Target, crossover junction endodeoxyribonuclease RuvC: MRVLGIDPGLQRTGYGCVTASDSDPFAPPALVEAGHFRFDADSPVAHRLVELERDLDALLARLRPACVCIESLFSHGVHPRTAITMGHARGVILLAVARSGVEIVEVPPARVKKALTGNGRATKAQVQAAVGALLGLSVPPEPVDVSDALAIAVSGSRRLEGTPRLEGTPRH

Starting design, a 73-residue minibinder: GLELSEELQRAPAHQYAVIAAINYYNDLREREGPGADEELDRLSDRFRASTDPEERRRILDAFVEAVKRRVAR

Backbone model:
Amino acid sequence: MRVLGIDPGLQRTGYGCVTASDSDPFAPPALVEAGHFRFDADSPVAHRLVELERDLDALLARLRPACVCIESLFSHGVHPRTAITMGHARGVILLAVARSGVEIVEVPPARVKKALTGNGRATKAQVQAAVGALLGLSVPPEPVDVSDALAIAVSGSRRLEGTPRLEGTPRH
Amino acid sequence: GLELSEELQRAPAHQYAVIAAINYYNDLREREGPGADEELDRLSDRFRASTDPEERRRILDAFVEAVKRRVAR
């Protein structure tokens, strides 16, 4: 199944898509596509949100993922303005994904780190290195937003006991 | 719980499976306490007691297989 991870932001939004085994959560996923959307910092916030929605709609139409993974909203250690702008981007992403009918999976930040390294307190650099190694890349993915989005996708694709599901996510 | 040391690192695909199994077991122990799975507890204890890298590798392989069997149930 294809799993799309998103790292929201209004200067850059990172995305990473992987294929994961439907039957073996211990098999490593494979890279499908990764990249980022870059927005003009001098452009009004509302215009950047419109651009983000358009870019994301096009991405979802192209990739047709089984689910979209995003980190749980948590303001640990961030400046209030950063939390607000991230919330704007996150809101647009959640809306666009929900309108497309794709399942949304929220993953706690510590669980992302644990999934890649075995350590919920791993550094960003350790997570980046682990993502590169897992996906067979000679260098860690750049920019860091891309590495973060791929880590989110890998963590969300691991459907073991205790993996959270978002409110309103359909179950068959 | 279990932790993976650098001297036991291997090919990325194998290391991915080992990390997944260790995370599963540590989460199981946190939720349900010791004794939730006696086989995994025994393998964990043997791993911690061993200082031989080849023995530790064999224990981790057995541990991964035991977790896979439990998850498949």

The site on RuvC comprised the loop from Pro25 to Pro29, the stretch from Lys114 to Arg121, helical residues Gln126, Ala133, Leu134, Val154 and Ser157, and the loop from Arg158 to Gly162. All structures and all effects on binding were computed, not measured. The starting design, which could not be placed reliably on the target, served as the initial running best.

The first variant combined Y24E and D27E in binder helix 1, where neither original residue had an assignable contact. In silico, the pair lowered affinity for the target. The binder still had no settled position, so contacts could not explain the decline.

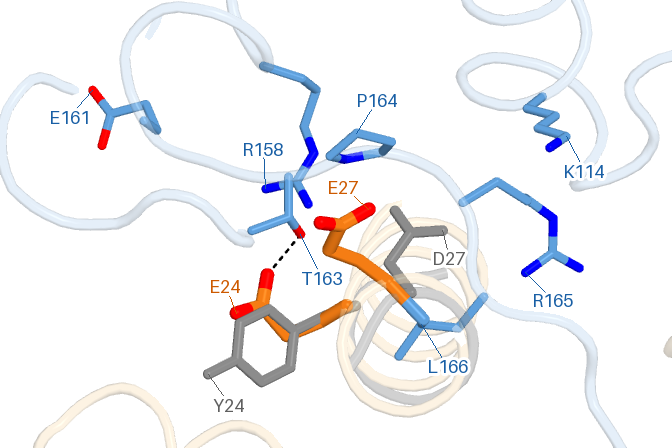
Y24E and D27E with target Lys114, Arg158 and Glu161; in close-ups, old side chains are gray, new ones orange and target residues blue. These views use one predicted model apiece and draw its polar contacts as dashes; the text follows the consensus of the predictions, so the two can differ.

Y16F, A21P and D27E altered helix 1 residues that likewise had no defined partners. This binder was predicted to be a weaker hit than the running best. Its placement remained uncertain, and proline, which lacks a backbone amide hydrogen, may have disturbed the helix.

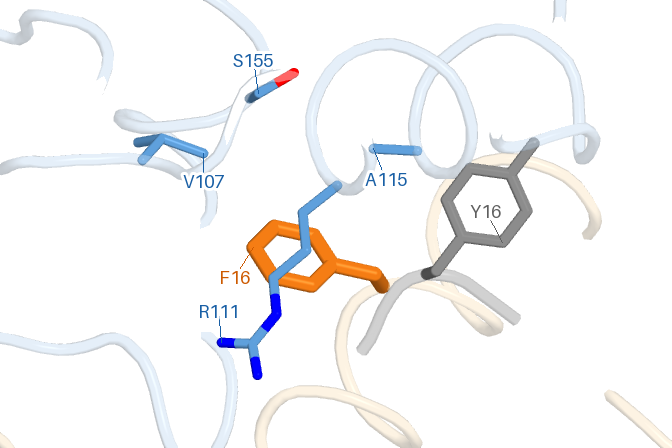
Y16F with target Val107, Arg111, Ala115 and Ser155, the old binder overlaid on the new pose.

I19P and A20E replaced neighboring helix 1 residues, again without established contacts. The model suggested that they loosened binding relative to the running best. No reliable complex emerged. A mid-helix proline was again a plausible liability, although its effect was not separated from that of the glutamate.

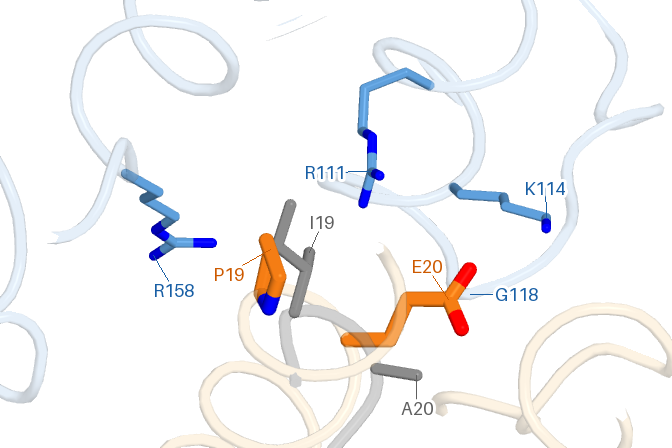
I19P and A20E with target Arg111, Lys114, Gly118 and Arg158, the old binder overlaid on the new pose.

P12L in helix 1 was paired with V71K in helix 3, neither position having a known partner. The binder bearing them was expected to engage the target less tightly than the running best. Its position stayed unresolved, leaving the cause unclear.

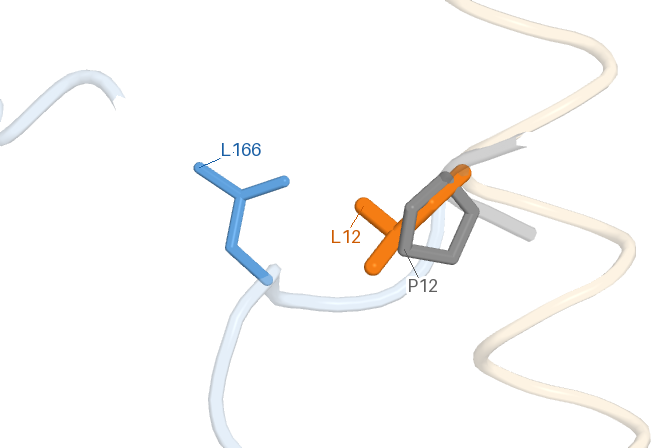
P12L with target Leu166, the old binder overlaid on the new pose.

Y16F, A20D and V71M changed residues in the same two helices, all still without assigned contacts. The resulting complex was predicted to be looser than with the running best. It was too uncertain to attribute the loss to any one substitution.

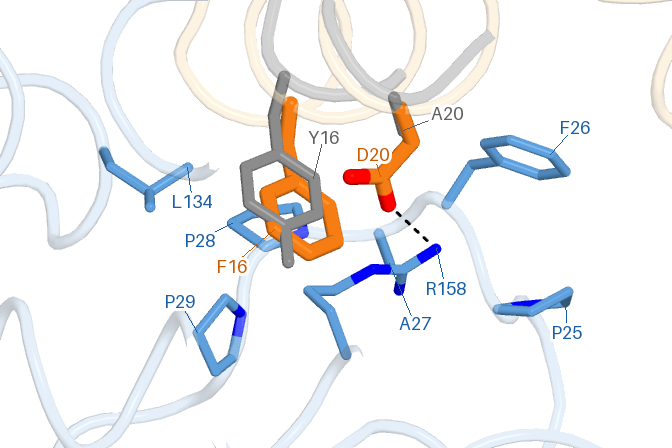
Y16F and A20D with target Pro25 to Pro29, Leu134 and Arg158.

Q15R replaced a helix 1 glutamine that had no defined contact. This variant's predicted affinity rose above the running best, and it was carried forward. The binder now took up a definite position, with Arg15 brushing target Leu116, Thr117 and Ala130. Arginine's long reach and hydrogen-bond donors may have helped it settle there, though such light contact explained the gain only in part.

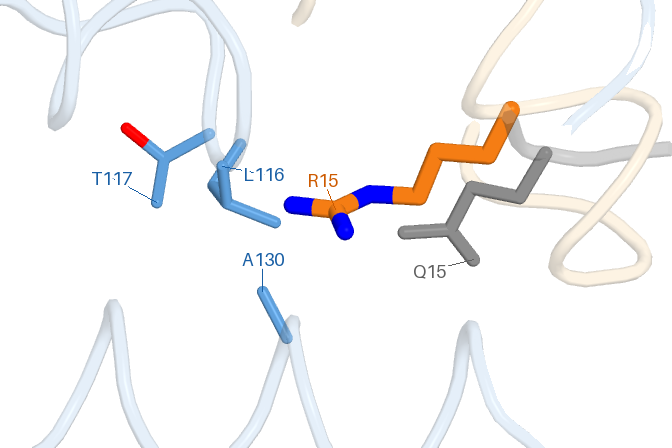
Q15R with target Leu116, Thr117 and Ala130.

I19A, A21R and K68R came next. Binder Ile19 had rested against target Thr117 and Gly118, while Ala21 had grazed target Phe26 and Lys68, in helix 3, had lain against it. In silico, the substitutions sharply lowered affinity. The complex was no longer well defined, perhaps because alanine could not fill the isoleucine's space or because the arginines crowded Phe26.

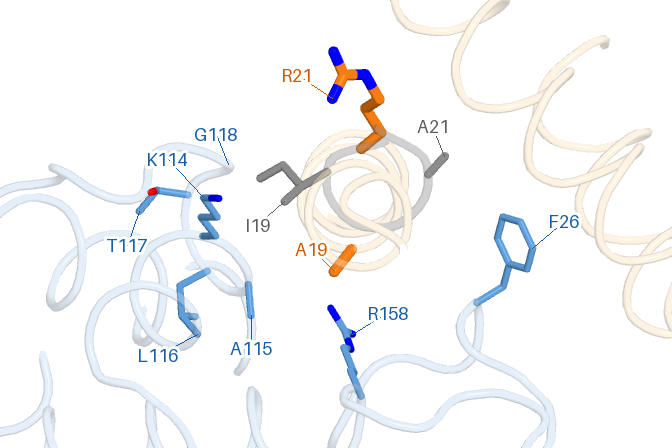
I19A and A21R with target Phe26, Lys114 to Gly118 and Arg158.

A17M and A21V enlarged two helix 1 alanines that had lightly contacted target Phe26. This binder was a much weaker predicted hit than the running best. It lost its defined placement, suggesting that there was little spare room beside the aromatic ring.

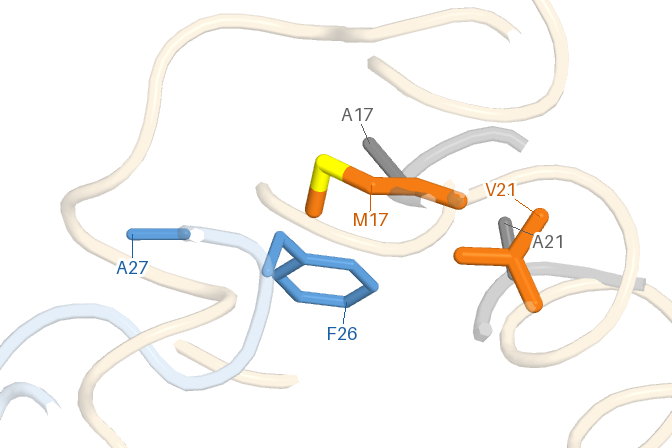
A17M and A21V with target Phe26 and Ala27, the variant overlaid on the earlier design's pose.

K68R and V71N altered two helix 3 residues that had both leaned on target Phe26. The model suggested that the pair loosened binding relative to the running best. The binder could no longer be positioned with confidence. An aromatic ring suits aliphatic neighbors such as valine and the stem of lysine, and the polar asparagine or broader arginine tip may have fitted it less well.

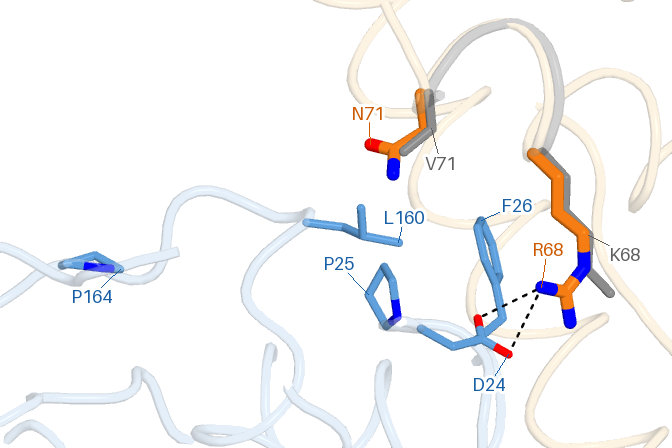
K68R and V71N with target Asp24, Pro25, Phe26 and Leu160.

R31Y replaced a helix 1 residue with no persistent target contact, and K68E replaced the lysine beside target Phe26. The binder bearing both was predicted to engage the target far less tightly than the running best. No dependable pose remained. The shorter, negative glutamate may have covered the ring poorly, but a contribution from Tyr31 could not be excluded.

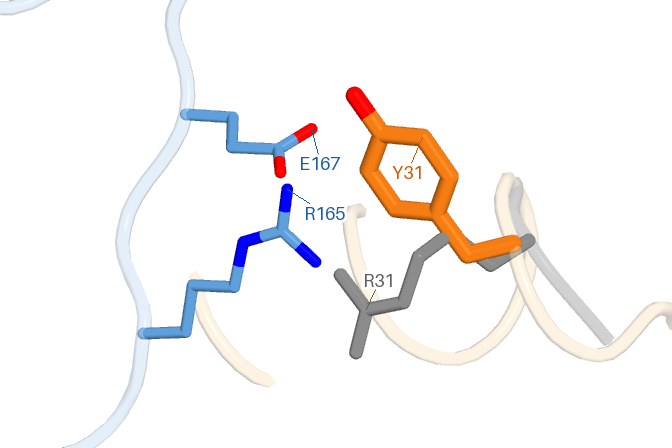
R31Y with target Arg165 and Glu167, the variant overlaid on the earlier design's pose.

A20E and N23L both lay in helix 1. Binder Ala20 had sat against target Phe26 and Arg158, and Asn23 had contacted target Lys114 and hydrogen-bonded to its backbone. The new complex was predicted to be tighter, and this variant became the running best.

The binder shifted on the target. Glu20 formed a salt bridge with Arg158, hydrogen-bonded to the Leu160 backbone and lay against Phe26 and Leu160. Leu23 gave up Lys114 for Arg158 and Glu161, while binder Ala17 closed on Phe26 and Ile19 gained Arg158. A complementary charge with nonpolar support nearby probably suited this arginine, although the two substitutions could not be credited separately. The earlier loss with A20E had come alongside I19P and without Arg15.

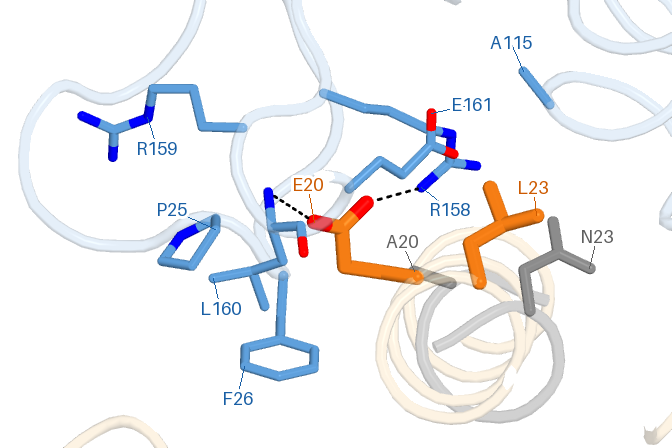
A20E and N23L with target Phe26 and Arg158 to Glu161.

Y16V, E20A and D27Q were then introduced along helix 1. Binder Tyr16 had nestled among target Phe26, Ala27, Pro28, Pro29, Leu134 and Arg158, its backbone hydrogen-bonded to Arg158. Glu20 had held the salt bridge, and Asp27 had contacted target Glu161. Predicted affinity sank far below the running best. The pose became indeterminate, probably because valine could not span the tyrosine's largely nonpolar patch and alanine could not pair with Arg158.

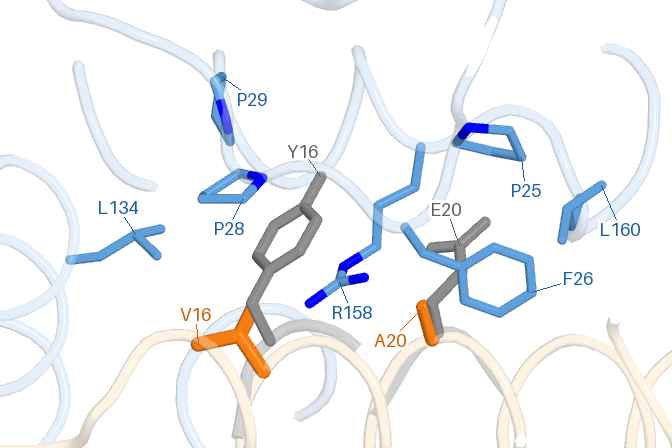
Y16V and E20A with target Phe26, Pro28, Pro29, Leu134, Arg158 and Leu160, the variant overlaid on the earlier design's pose.

E6P changed a residue in the binder's N-terminal loop that had only skimmed target Gln126. In silico, it left affinity essentially unaltered, and it was not retained. Pro6 made no lasting contact, consistent with a peripheral position.

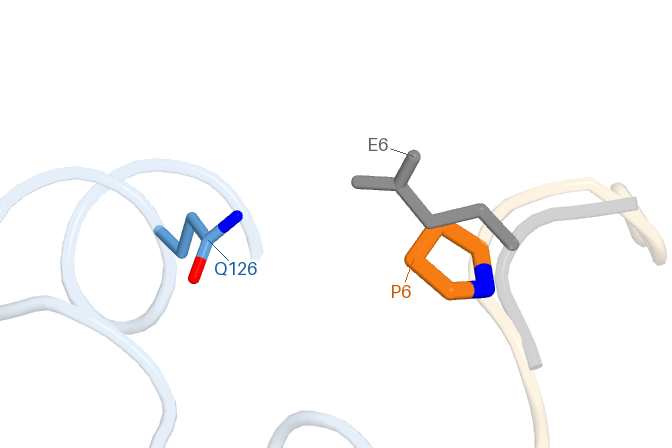
E6P with target Gln126.

R15D was combined with E20A. Binder Arg15 had by then lain against target Thr117 and hydrogen-bonded to its backbone, while Glu20 had engaged Arg158, Leu160 and Phe26. This binder was predicted to be a far weaker hit than the running best. It had no reliable placement, plausibly because polar anchors on both sides of the site were removed together: aspartate cannot donate a hydrogen bond as arginine does, and alanine carries no charge.

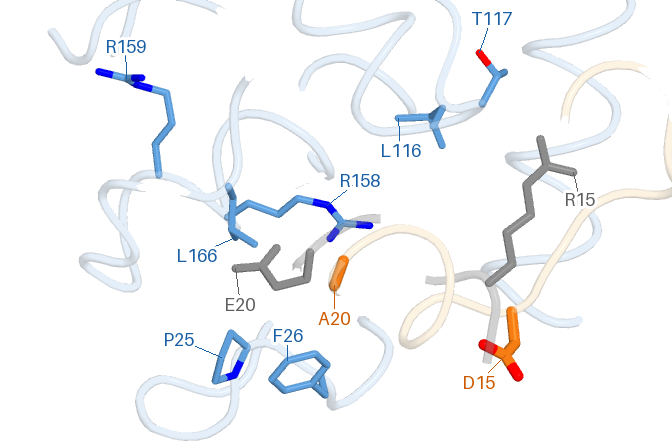
R15D and E20A with target Phe26, Leu116, Thr117 and Arg158.

E6P was next joined by R10L, in the same loop, and R48Q, in helix 2. Binder Glu6 had grazed target Gln126, and neither arginine had touched the target consistently. The model suggested that the combination tightened binding greatly, and all three substitutions were carried forward.

Pro6 lightly touched target Asn119 and Gln126, Leu10 and Gln48 made no stable contact, and binder Asp27 gained a hydrogen bond to the target's Gly162 backbone. These small changes did not account for so large a gain. Because E6P alone had been neutral, one or both arginine replacements were probably needed, perhaps through the binder's conformation or reduced positive charge facing an arginine-rich site.

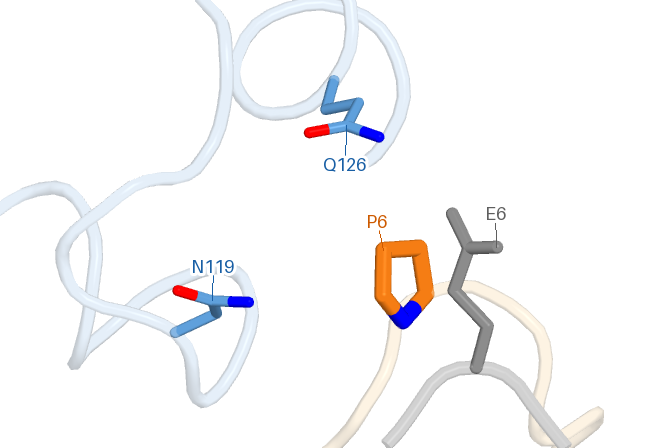
E6P with target Asn119 and Gln126.

Y16W, E20Y and D27Y placed larger aromatic residues along helix 1. Binder Tyr16 had occupied the patch around target Pro28 and Leu134, Glu20 had bonded with Arg158 and Leu160 and touched Pro25 and Phe26, and Asp27 had engaged Glu161 and Gly162. The binder bearing these substitutions was expected to engage the target less tightly than the running best.

Trp16 kept much of the patch, reached Val154 and hydrogen-bonded to the Ala27 backbone, but left Phe26. Tyr20 retained the packing without the salt bridge or hydrogen bond, and Tyr27 lost the bond to Gly162. Binder Leu23 moved from Arg158 to Leu160, from which Tyr24 and Val71 withdrew. The added bulk apparently did not compensate for the lost polar interactions.

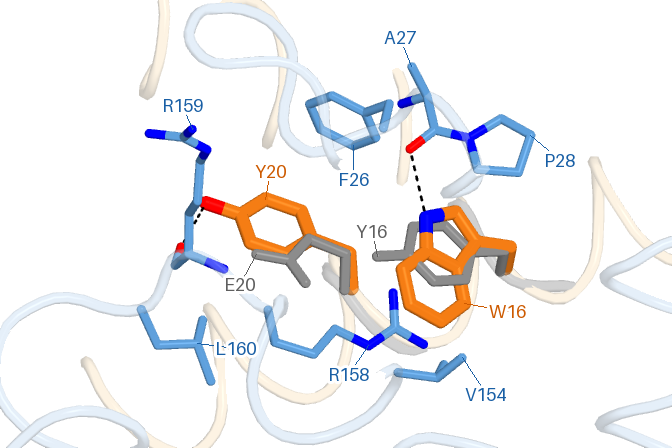
Y16W and E20Y with target Phe26, Ala27, Pro28, Val154, Arg158 and Leu160.

E3M changed an N-terminal loop residue that had faintly contacted target Lys114 and Gly118 to Arg121, and K68Y replaced the lysine against target Phe26. The complex was predicted to be much looser than with the running best. Its geometry became uncertain. Tyrosine may have crowded Phe26, or the lost negative charge may have mattered near Lys114 and Arg121.

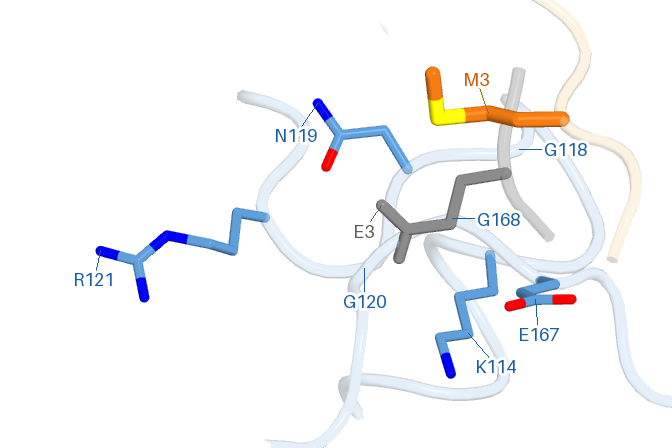
E3M with target Lys114 and Gly118 to Arg121.

P53V altered a helix 3 residue with no sustained target contact. This variant's predicted affinity stayed about level with the running best, and it was not adopted. Val53 also stayed clear of the target, which probably explained the lack of effect.

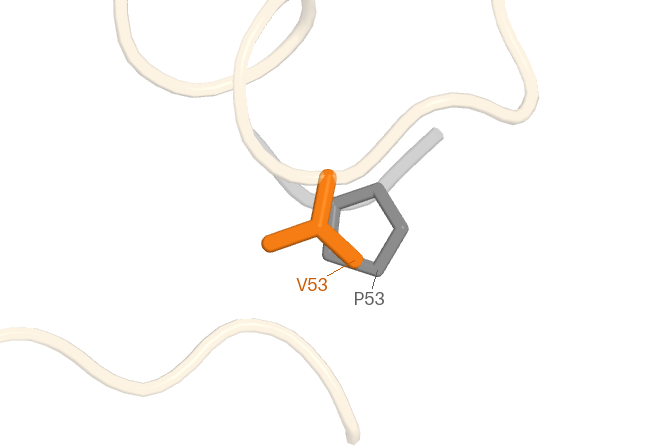
P53V, with no target residue close enough to be drawn.

The best design overall carried E6P, R10L, Q15R, A20E, N23L and R48Q. It had a confidently modeled interface and was predicted to bind far better than the starting design.

Final design: GLELSPELQLAPAHRYAVIEAILYYNDLREREGPGADEELDRLSDRFQASTDPEERRRILDAFVEAVKRRVAR

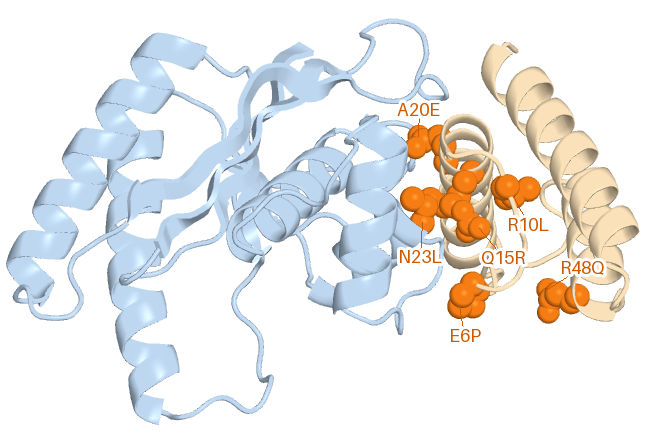
The whole final complex, with the target pale blue, the binder pale orange and side chains that differ from the start as orange spheres.

Overall, the predictions favored an intact helix 1 presenting an aromatic residue at binder position 16, preferably tyrosine, to the patch formed by target Phe26 to Pro29 and Leu134. They favored Glu20 paired with target Arg158 and the Leu160 backbone, flanked by aliphatic Ile19 and Leu23, with Asp27 reaching the Gly162 backbone. Target Phe26 was best accommodated by small Ala17 and Ala21 and by Val67 and Lys68 from helix 3, while binder Tyr24 and Val71 covered Leu160. At the periphery, binder Pro12 and Ala13 met target Ala133 and Pro28, and the Leu4 backbone hydrogen-bonded to that of Gly118. Arg15 was favored for establishing the pose, although it was not among the principal final contacts, and the combination of Pro6, Leu10 and Gln48 helped for reasons that remained unclear.

The predictions disfavored prolines in the middle of helix 1, added bulk beside target Phe26, smaller side chains at binder positions 16 and 19, loss of the carboxylate at position 20 and replacement of Lys68. Each of these cautions rested on variants with several substitutions, so the cost of any single change remained an inference.